# Pairing a minibinder with the strands of a minor tail protein

Our target was the minor tail protein from Foxborovirus, possibly a single domain of it: MPSTNADKLEIADYIASRVNKITPHSGDPGTTGANRIGTLEAALTWPAAAMNGAVARAVSNPAAVVIPANTTVSHYGVWNGSTFRRGYPMQNPITTGPSPVSVDLTAEVNYTA

Our starting point was this 80-residue minibinder: DKLKITIVKIDENTVSITVENSKLVKNITIYSGKEVGALITYPDEPKYKKKKDKFIVPGNRFKFKDGVKITSITIEIKDD

Here is the predicted structure of the unmutated complex.
Amino acid sequence: MPSTNADKLEIADYIASRVNKITPHSGDPGTTGANRIGTLEAALTWPAAAMNGAVARAVSNPAAVVIPANTTVSHYGVWNGSTFRRGYPMQNPITTGPSPVSVDLTAEVNYTA
Amino acid sequence: DKLKITIVKIDENTVSITVENSKLVKNITIYSGKEVGALITYPDEPKYKKKKDKFIVPGNRFKFKDGVKITSITIEIKDD
């Protein structure tokens, strides 16, 4: 039996509340935030989660990061301040050419039970 | 499950690219003249889809520095 929508939304909001920063990475961040590209980061803010079918979904506001020239972003890290939370592979890695590129990043929590 | 790609050129150095059903896309390349400005790859299977409470990071808006002119965008579709 699935949990209530209210319960799912509260859990999705809680997970999002533990993340206020996103970082681009050139490799697997592991459990420490390894392979971070320089000190690049952007602040994340979160509207309230909403139901998407049976899934509680929180989507962050866009956060812009200027990726240096000739750089591949293959992963990202999410943080609460200085505390590393998790790393994930990007769905669509990005490789920049000879000029820097500002890229909007968004994070998304999808929770169901 | 149809592939849908939306490209909006916001100005000479800025583009927004949104892809629905990205499993069908191999890569997207943004050009400035003959030079690659950015290459966006789409792996066969995103590993994050197999985990609950995953964070998904779509990159859909690309802004190059002033003076870099986006001249073309190409899309390569997977053979299968």
């Amino acid at each position: 039996m699935p949990s209530t929508n209210a319960d799912k939304l509260e859990i999705a909001d809680y997970i999002a509340s533990r993340v206020n920063k996103i970082t681009p990475h050139s490799g697997d961040p592991g459990t420490t935030g390894a392979n971070r590209i320089g000190t690049l980061e952007a602040a994340l803010t979160w509207p309230a989660a909403a139901m998407n079918g049976a899934v509680a979904r929180a989507v962050s506001n866009p956060a812009a990061v200027v990726i240096p020239a000739n750089t591949t972003v293959s992963h990202y890290g999410v943080w609460n301040g200085s505390t590393f939370r998790r790393g994930y592979p990007m769905q669509n890695p990005i490789t920049t050419g000879p000029s820097p590129v500002s890229v909007d990043l968004t994070a998304e929590v999808n929770y169901t039970a | 499950d149809k592939l849908k790609i939306t490209i909006v050129k916001i100005d000479e150095n800025t583009v927004s690219i949104t892809v629905e059903n990205s499993k069908l896309v191999k890569n997207i390349t943004i050009y400035s003249g003959k030079e690659v400005g950015a290459l966006i790859t789409y792996p066969d299977e995103p590993k994050y889809k197999k985990k609950k409470d995953k964070f998904i990071v779509p990159g859909n808006r690309f802004k190059f520095k002033d003076g870099v002119k986006i001249t073309s965008i190409t899309i390569e579709i997977k053979d299968d």

Let's begin with the site. The binder's fourth strand ran along target residues Pro93 to Gly97, and its fifth along target Ser102 to Glu108, both paired through backbone hydrogen bonds. Binder Phe55, Val57, Phe62 and Phe64 rested against largely hydrophobic target side chains.

All structures and binding outcomes here were predicted by computer, and none was measured. Each mutant was built on, and compared with, the best design so far, which I'll call the template. Substitutions always refer to the binder.

## The two paired strands

We start with Pro58Lys, at a proline that only grazed target Asn92 and Asp104 to Thr106. It was predicted to be severely damaging and was dropped. No reliable bound arrangement emerged, and the proline's faint contacts did not explain why.

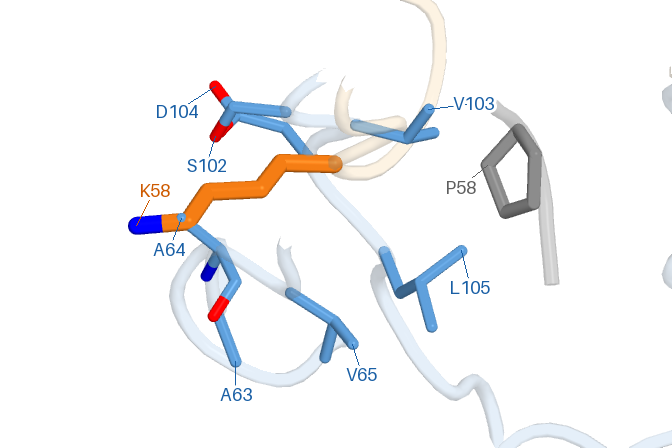
Pro58Lys overlaid on the template's pose, with the old side chain gray, the new one orange, and target Ala63 to Val65 and Ser102 to Leu105 blue. Dashes in these pictures mark polar contacts in a single prediction; the text counts only contacts that most of the models share.

On the fourth strand, Ala38Thr replaced an alanine lying lightly against target Thr95, Thr96 and Gly97. The modelled interface deteriorated sharply, so alanine stayed. The mutant could not be placed with confidence; perhaps a branched side chain needed more room than this spot offered.

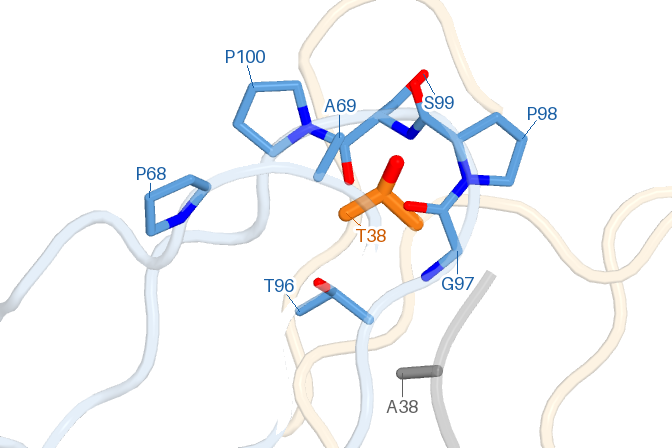
Ala38Thr overlaid on the template's pose, near target Thr96 to Pro100.

The next mutant combined Gly37Ile with Pro58Lys. The glycine had a backbone hydrogen bond to target Gly97, and the proline had the glancing contacts we just met. Predicted affinity increased, and this became the template. Ile37 kept its bond, while Lys58 made a backbone bond to target Thr106 and a salt bridge to target Glu108. Binder Tyr48 lost its hydrogen bond to target Gln91.

Unlike proline, lysine has a backbone NH for strand pairing, and isoleucine favors a strand far more than glycine does. Since Pro58Lys alone had fared badly, Ile37 plausibly steadied the binder enough for those contacts to form, though it was never tried alone.

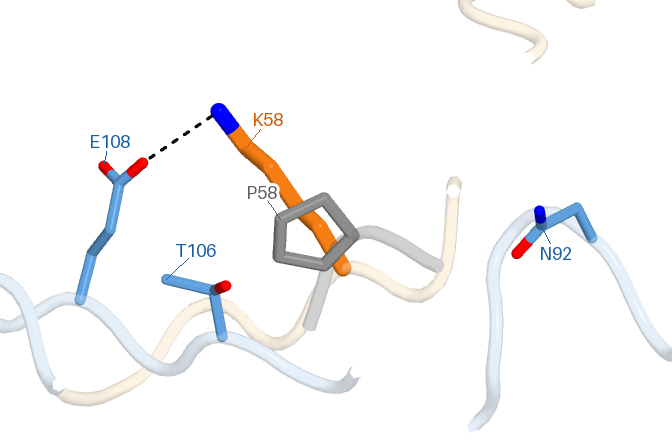
Pro58Lys in the double mutant, with target Asn92, Thr106 and Glu108.

## Aromatic contacts and their neighbors

Lys58Leu and Phe64Asp came together, replacing the lysine that engaged target Thr106 and Glu108 and a ring resting on target Val101. This mutant was expected to be a much weaker binder and was set aside. It had no dependable pose. Putting a charge against valine was a likely cost, but the two substitutions could not be separated.

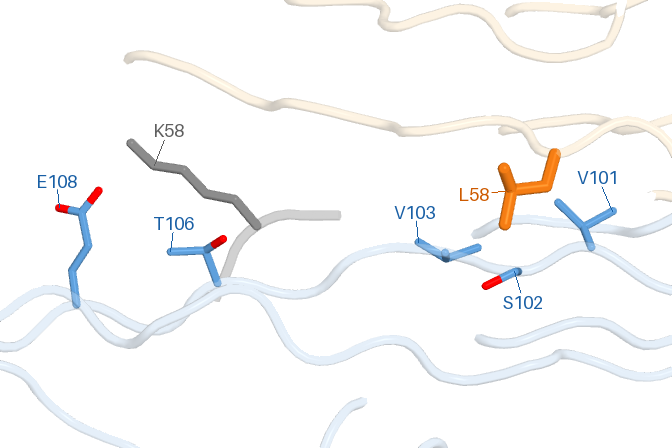
Lys58Leu overlaid on the template's pose, with target Val101 to Val103, Thr106 and Glu108.

Phe62Leu changed a residue nestled among target Ile94, Val101 and Val103. Predicted affinity decreased steeply, and phenylalanine was retained. The binder's placement became uncertain, suggesting that leucine, although hydrophobic, lacked the size or shape for this patch.

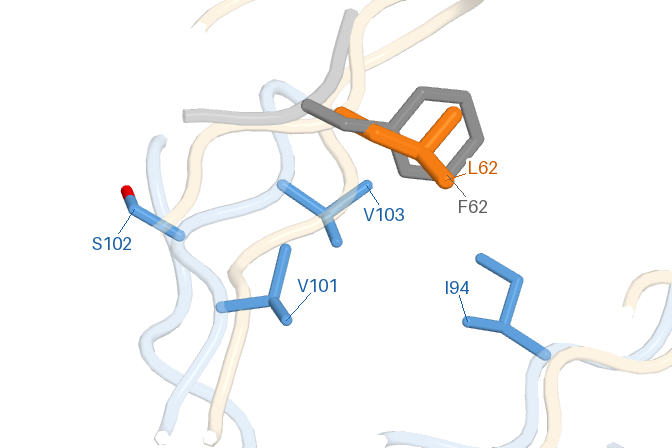
Phe62Leu overlaid on the template's pose, among target Ile94, Val101 and Val103.

Tyr42Phe removed the hydroxyl from a loop residue leaning on target Asn92. It was predicted to be tolerated, without enough benefit to change the template. The ring still met that asparagine, so the hydroxyl seemed dispensable. Elsewhere, binder Lys54 gained a backbone bond to target Asn110.

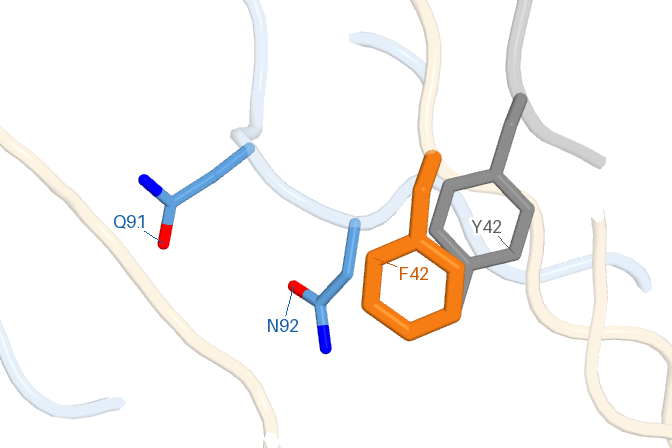
Tyr42Phe beside target Gln91 and Asn92.

What about Lys63Met, where the lysine paired through its backbone with target Ser102? It was predicted to be very harmful and was discarded. No convincing complex formed. Methionine can make the same backbone bond, so the contacts left this result unexplained.

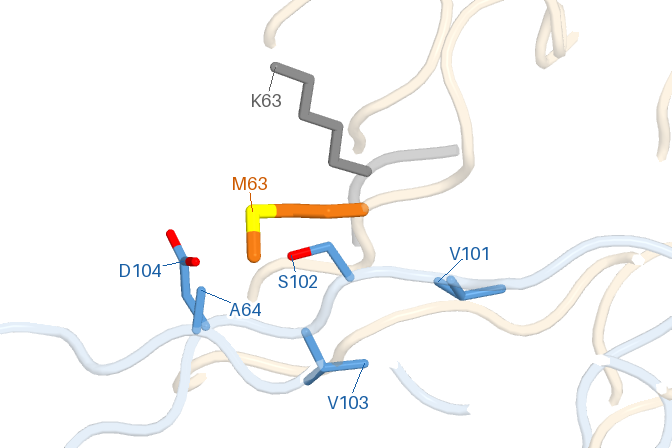
Lys63Met overlaid on the template's pose, near target Val101 to Asp104.

## Around target Asn92 and Thr95

Ile40Arg altered another side chain lying against target Asn92. The modelled interface deteriorated badly, and the template stood. With no trustworthy pose to inspect, I can only suggest that a long, charged arginine fitted poorly where a compact hydrophobic residue had been.

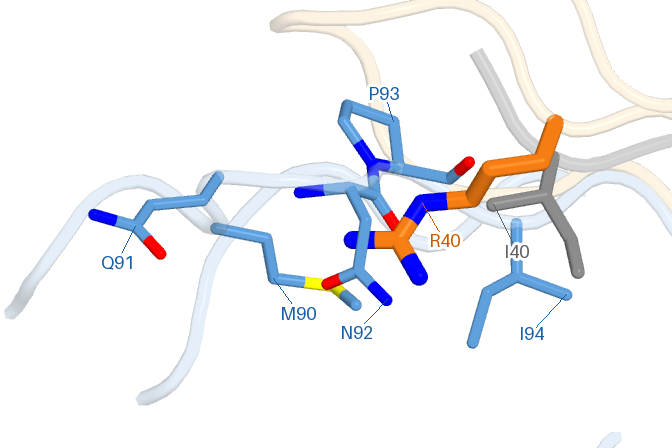
Ile40Arg overlaid on the template's pose, with target Met90 to Ile94.

Leu39Pro and Gly59Ser changed two residues whose backbones bonded to target Thr95 and Asn92, respectively. The pair was predicted to be highly damaging, and neither was kept. Both bonds disappeared: Pro39 merely rested on target Thr95, and Ser59 brushed target Asn92 and its surroundings. Proline cannot donate a backbone hydrogen bond, and serine is less flexible than glycine, so either could have contributed.

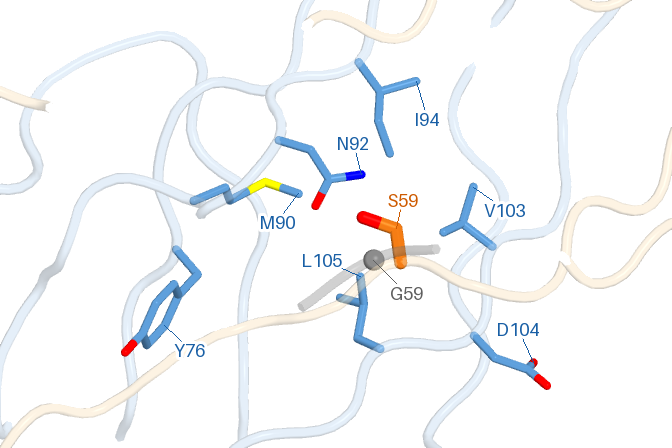
Gly59Ser amid target Tyr76, Met90, Asn92, Ile94 and Val103 to Leu105.

## Side chains along the strand pairings

Now consider Val57Met with Arg61Val. The valine touched target Ile22, Tyr76 and Ala107, while the arginine held target Asp104 by packing, a backbone bond and a salt bridge. Predicted affinity was essentially unchanged, and so the template remained.

Met57 contacted target Ile22, Tyr76 and Leu105, adding a backbone bond to that tyrosine, and Val61 lost only the salt bridge. Binder Lys54 also bonded to target Asn110, and binder Phe55 reached target Val78. Either the salt bridge mattered little or the gains offset it.

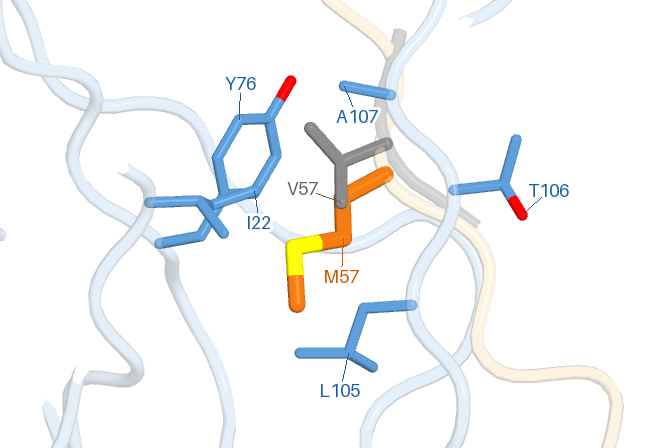
Val57Met with target Ile22, Tyr76 and Leu105 to Ala107.

Lys58Ser shortened the residue that bonded to target Thr106 and bridged to target Glu108. It was predicted to be harmless, but was not adopted. Serine preserved the backbone bond without the salt bridge, and binder Phe55 again met target Val78. The backbone here probably counted for more than the charge.

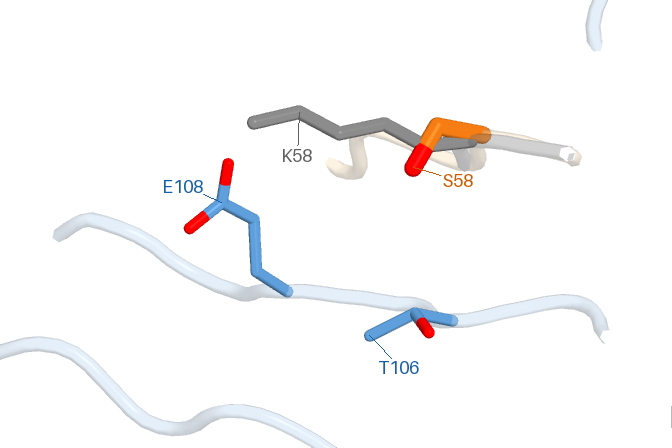
Lys58Ser beside target Thr106 and Glu108.

Ile40Val trimmed a carbon from the isoleucine against target Asn92. The modelled interface held about level, and isoleucine stayed. Valine maintained the contact, and the bond from binder Lys54 to target Asn110 appeared again. Set beside the arginine result, this suggested a preference for compact, branched, strand-forming residues.

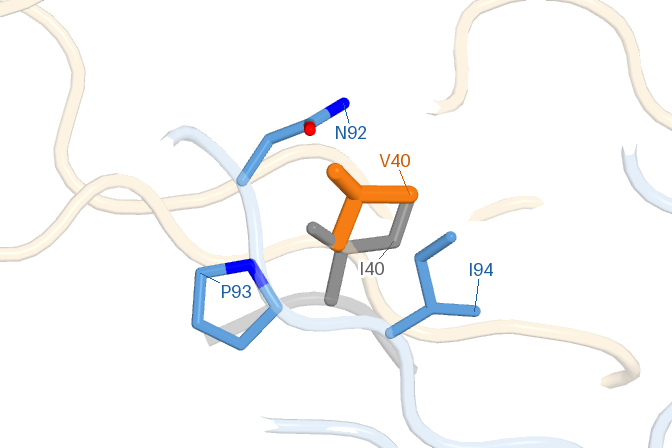
Ile40Val with target Asn92, Pro93 and Ile94.

Leu39Pro was then tried alone, at the backbone link to target Thr95. The mutant was expected to be a far weaker binder and was rejected. It found no secure placement. Proline was therefore sufficient to do the harm, probably by interrupting strand pairing.

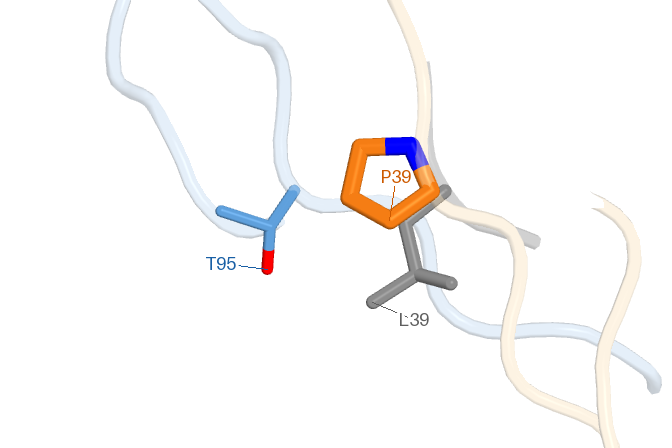
Leu39Pro next to target Thr95.

## The patch around target Val101

Lys63Tyr put a ring at the position paired with target Ser102. Predicted affinity decreased greatly, so lysine stayed, and the bound arrangement was unresolved. Both uncharged replacements had now fared poorly, hinting that lysine's charge or polarity mattered, although no contact showed how.

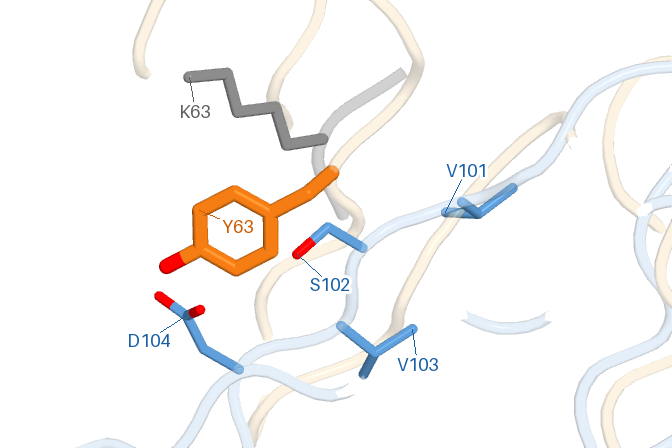
Lys63Tyr overlaid on the template's pose, near target Val101 to Asp104.

Phe62Asp exchanged the ring among target Ile94, Val101 and Val103 for a short acid. It was predicted to be strongly damaging and went no further. No credible pose remained. Like leucine, aspartate probably left space unfilled, and it also brought charge to a nonpolar surface.

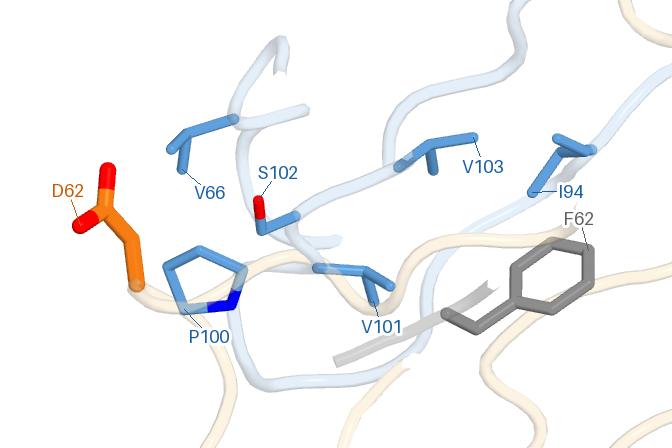
Phe62Asp overlaid on the template's pose, with target Val66, Ile94, Val101 and Val103.

With Phe64Met, the ring on target Val101 became a flexible hydrophobic chain. The modelled interface deteriorated markedly, leaving the template in place. The binder could not be positioned reliably, perhaps because this contact depended on a broad, rigid ring.

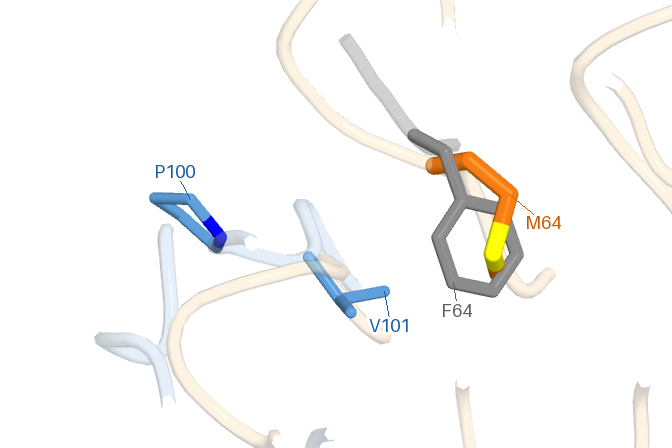
Phe64Met overlaid on the template's pose, beside target Pro100 and Val101.

Next door, Lys65Pro changed a loop residue that touched target Pro100. It was predicted to be advantageous and entered the template. Pro65 lay against both target Ser99 and Pro100. Binder Lys54 gained its backbone bond to target Asn110, while binder Arg61 lost its salt bridge to target Asp104. Here, beyond the paired strand, proline may have fixed the loop in a suitable shape.

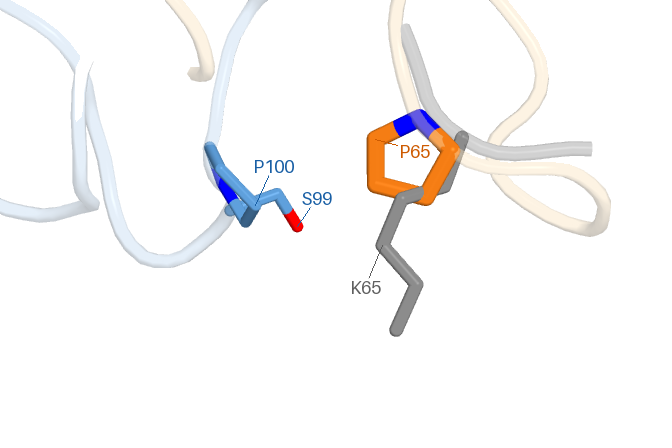
Lys65Pro with target Ser99 and Pro100.

## Beside target Arg86

Asp53Glu lengthened an acid that formed a salt bridge with target Arg86. The modelled interface improved, and the substitution was kept. Glu53 retained the bridge and also touched target Ile15, so its extra methylene probably supplied useful reach. Binder Lys52 gained a backbone bond to target Thr112, and binder Phe55 traded packing against target Tyr88 for packing and a backbone bond with target Tyr76. Binder Glu45 lost contact with target Gln91, and binder Lys58 its salt bridge to target Glu108.

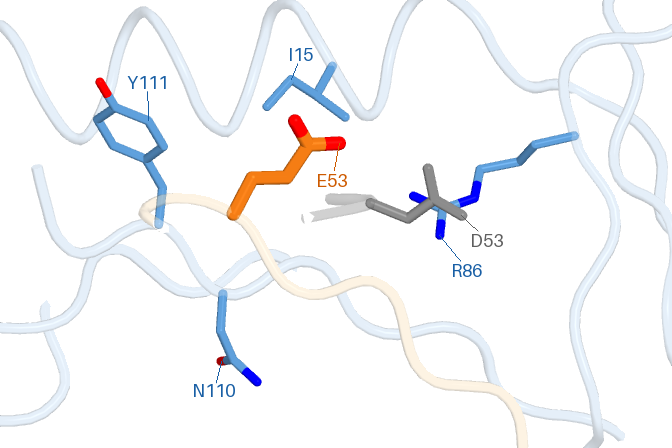
Asp53Glu, with the earlier binder overlaid on the new pose, near target Ile15, Arg86, Asn110 and Tyr111.

## The whole interface

That mutant was the best overall. Carrying Gly37Ile, Asp53Glu, Pro58Lys and Lys65Pro, it had a confidently modelled interface and was expected to be a much stronger binder than the start.

Its sequence was: DKLKITIVKIDENTVSITVENSKLVKNITIYSGKEVIALITYPDEPKYKKKKEKFIVKGNRFKFPDGVKITSITIEIKDD

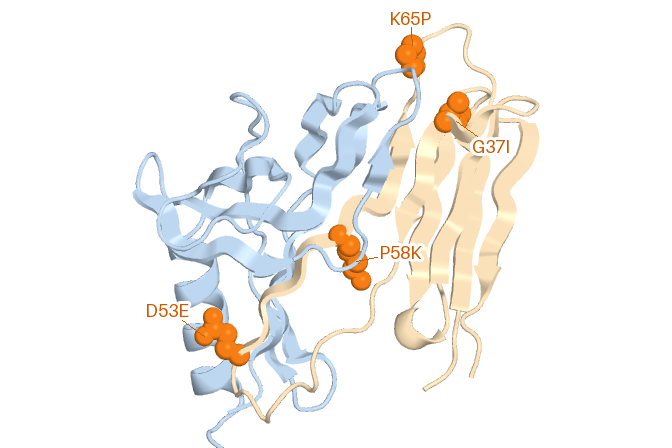
The final complex, with the target pale blue, the binder pale orange and side chains differing from the start as orange spheres.

So what did this target want? The predictions favored two well-paired strands, with binder positions 37, 39 and 41 bonding to target Gly97, Thr95 and Pro93, and binder 52 to 63 running along target Thr112 to Ser102. They favored isoleucine at 37 together with a residue at 58 able to pair its backbone, such as lysine or serine.

Among binder side chains, they favored phenylalanine at 62 and 64, lysine at 63, alanine at 38, isoleucine or valine at 40, glutamate at 53 and proline in the loop at 65. Either aromatic tried at 42 served. Phe55 and a hydrophobic residue at 57 covered much of the nonpolar site, though Phe55 was never varied, and the salt bridges from 58 and 61 appeared dispensable. The predictions argued against proline at 39, threonine at 38, arginine at 40, methionine or tyrosine at 63, and giving up the rings at 62 and 64, even for the hydrophobic replacements tried.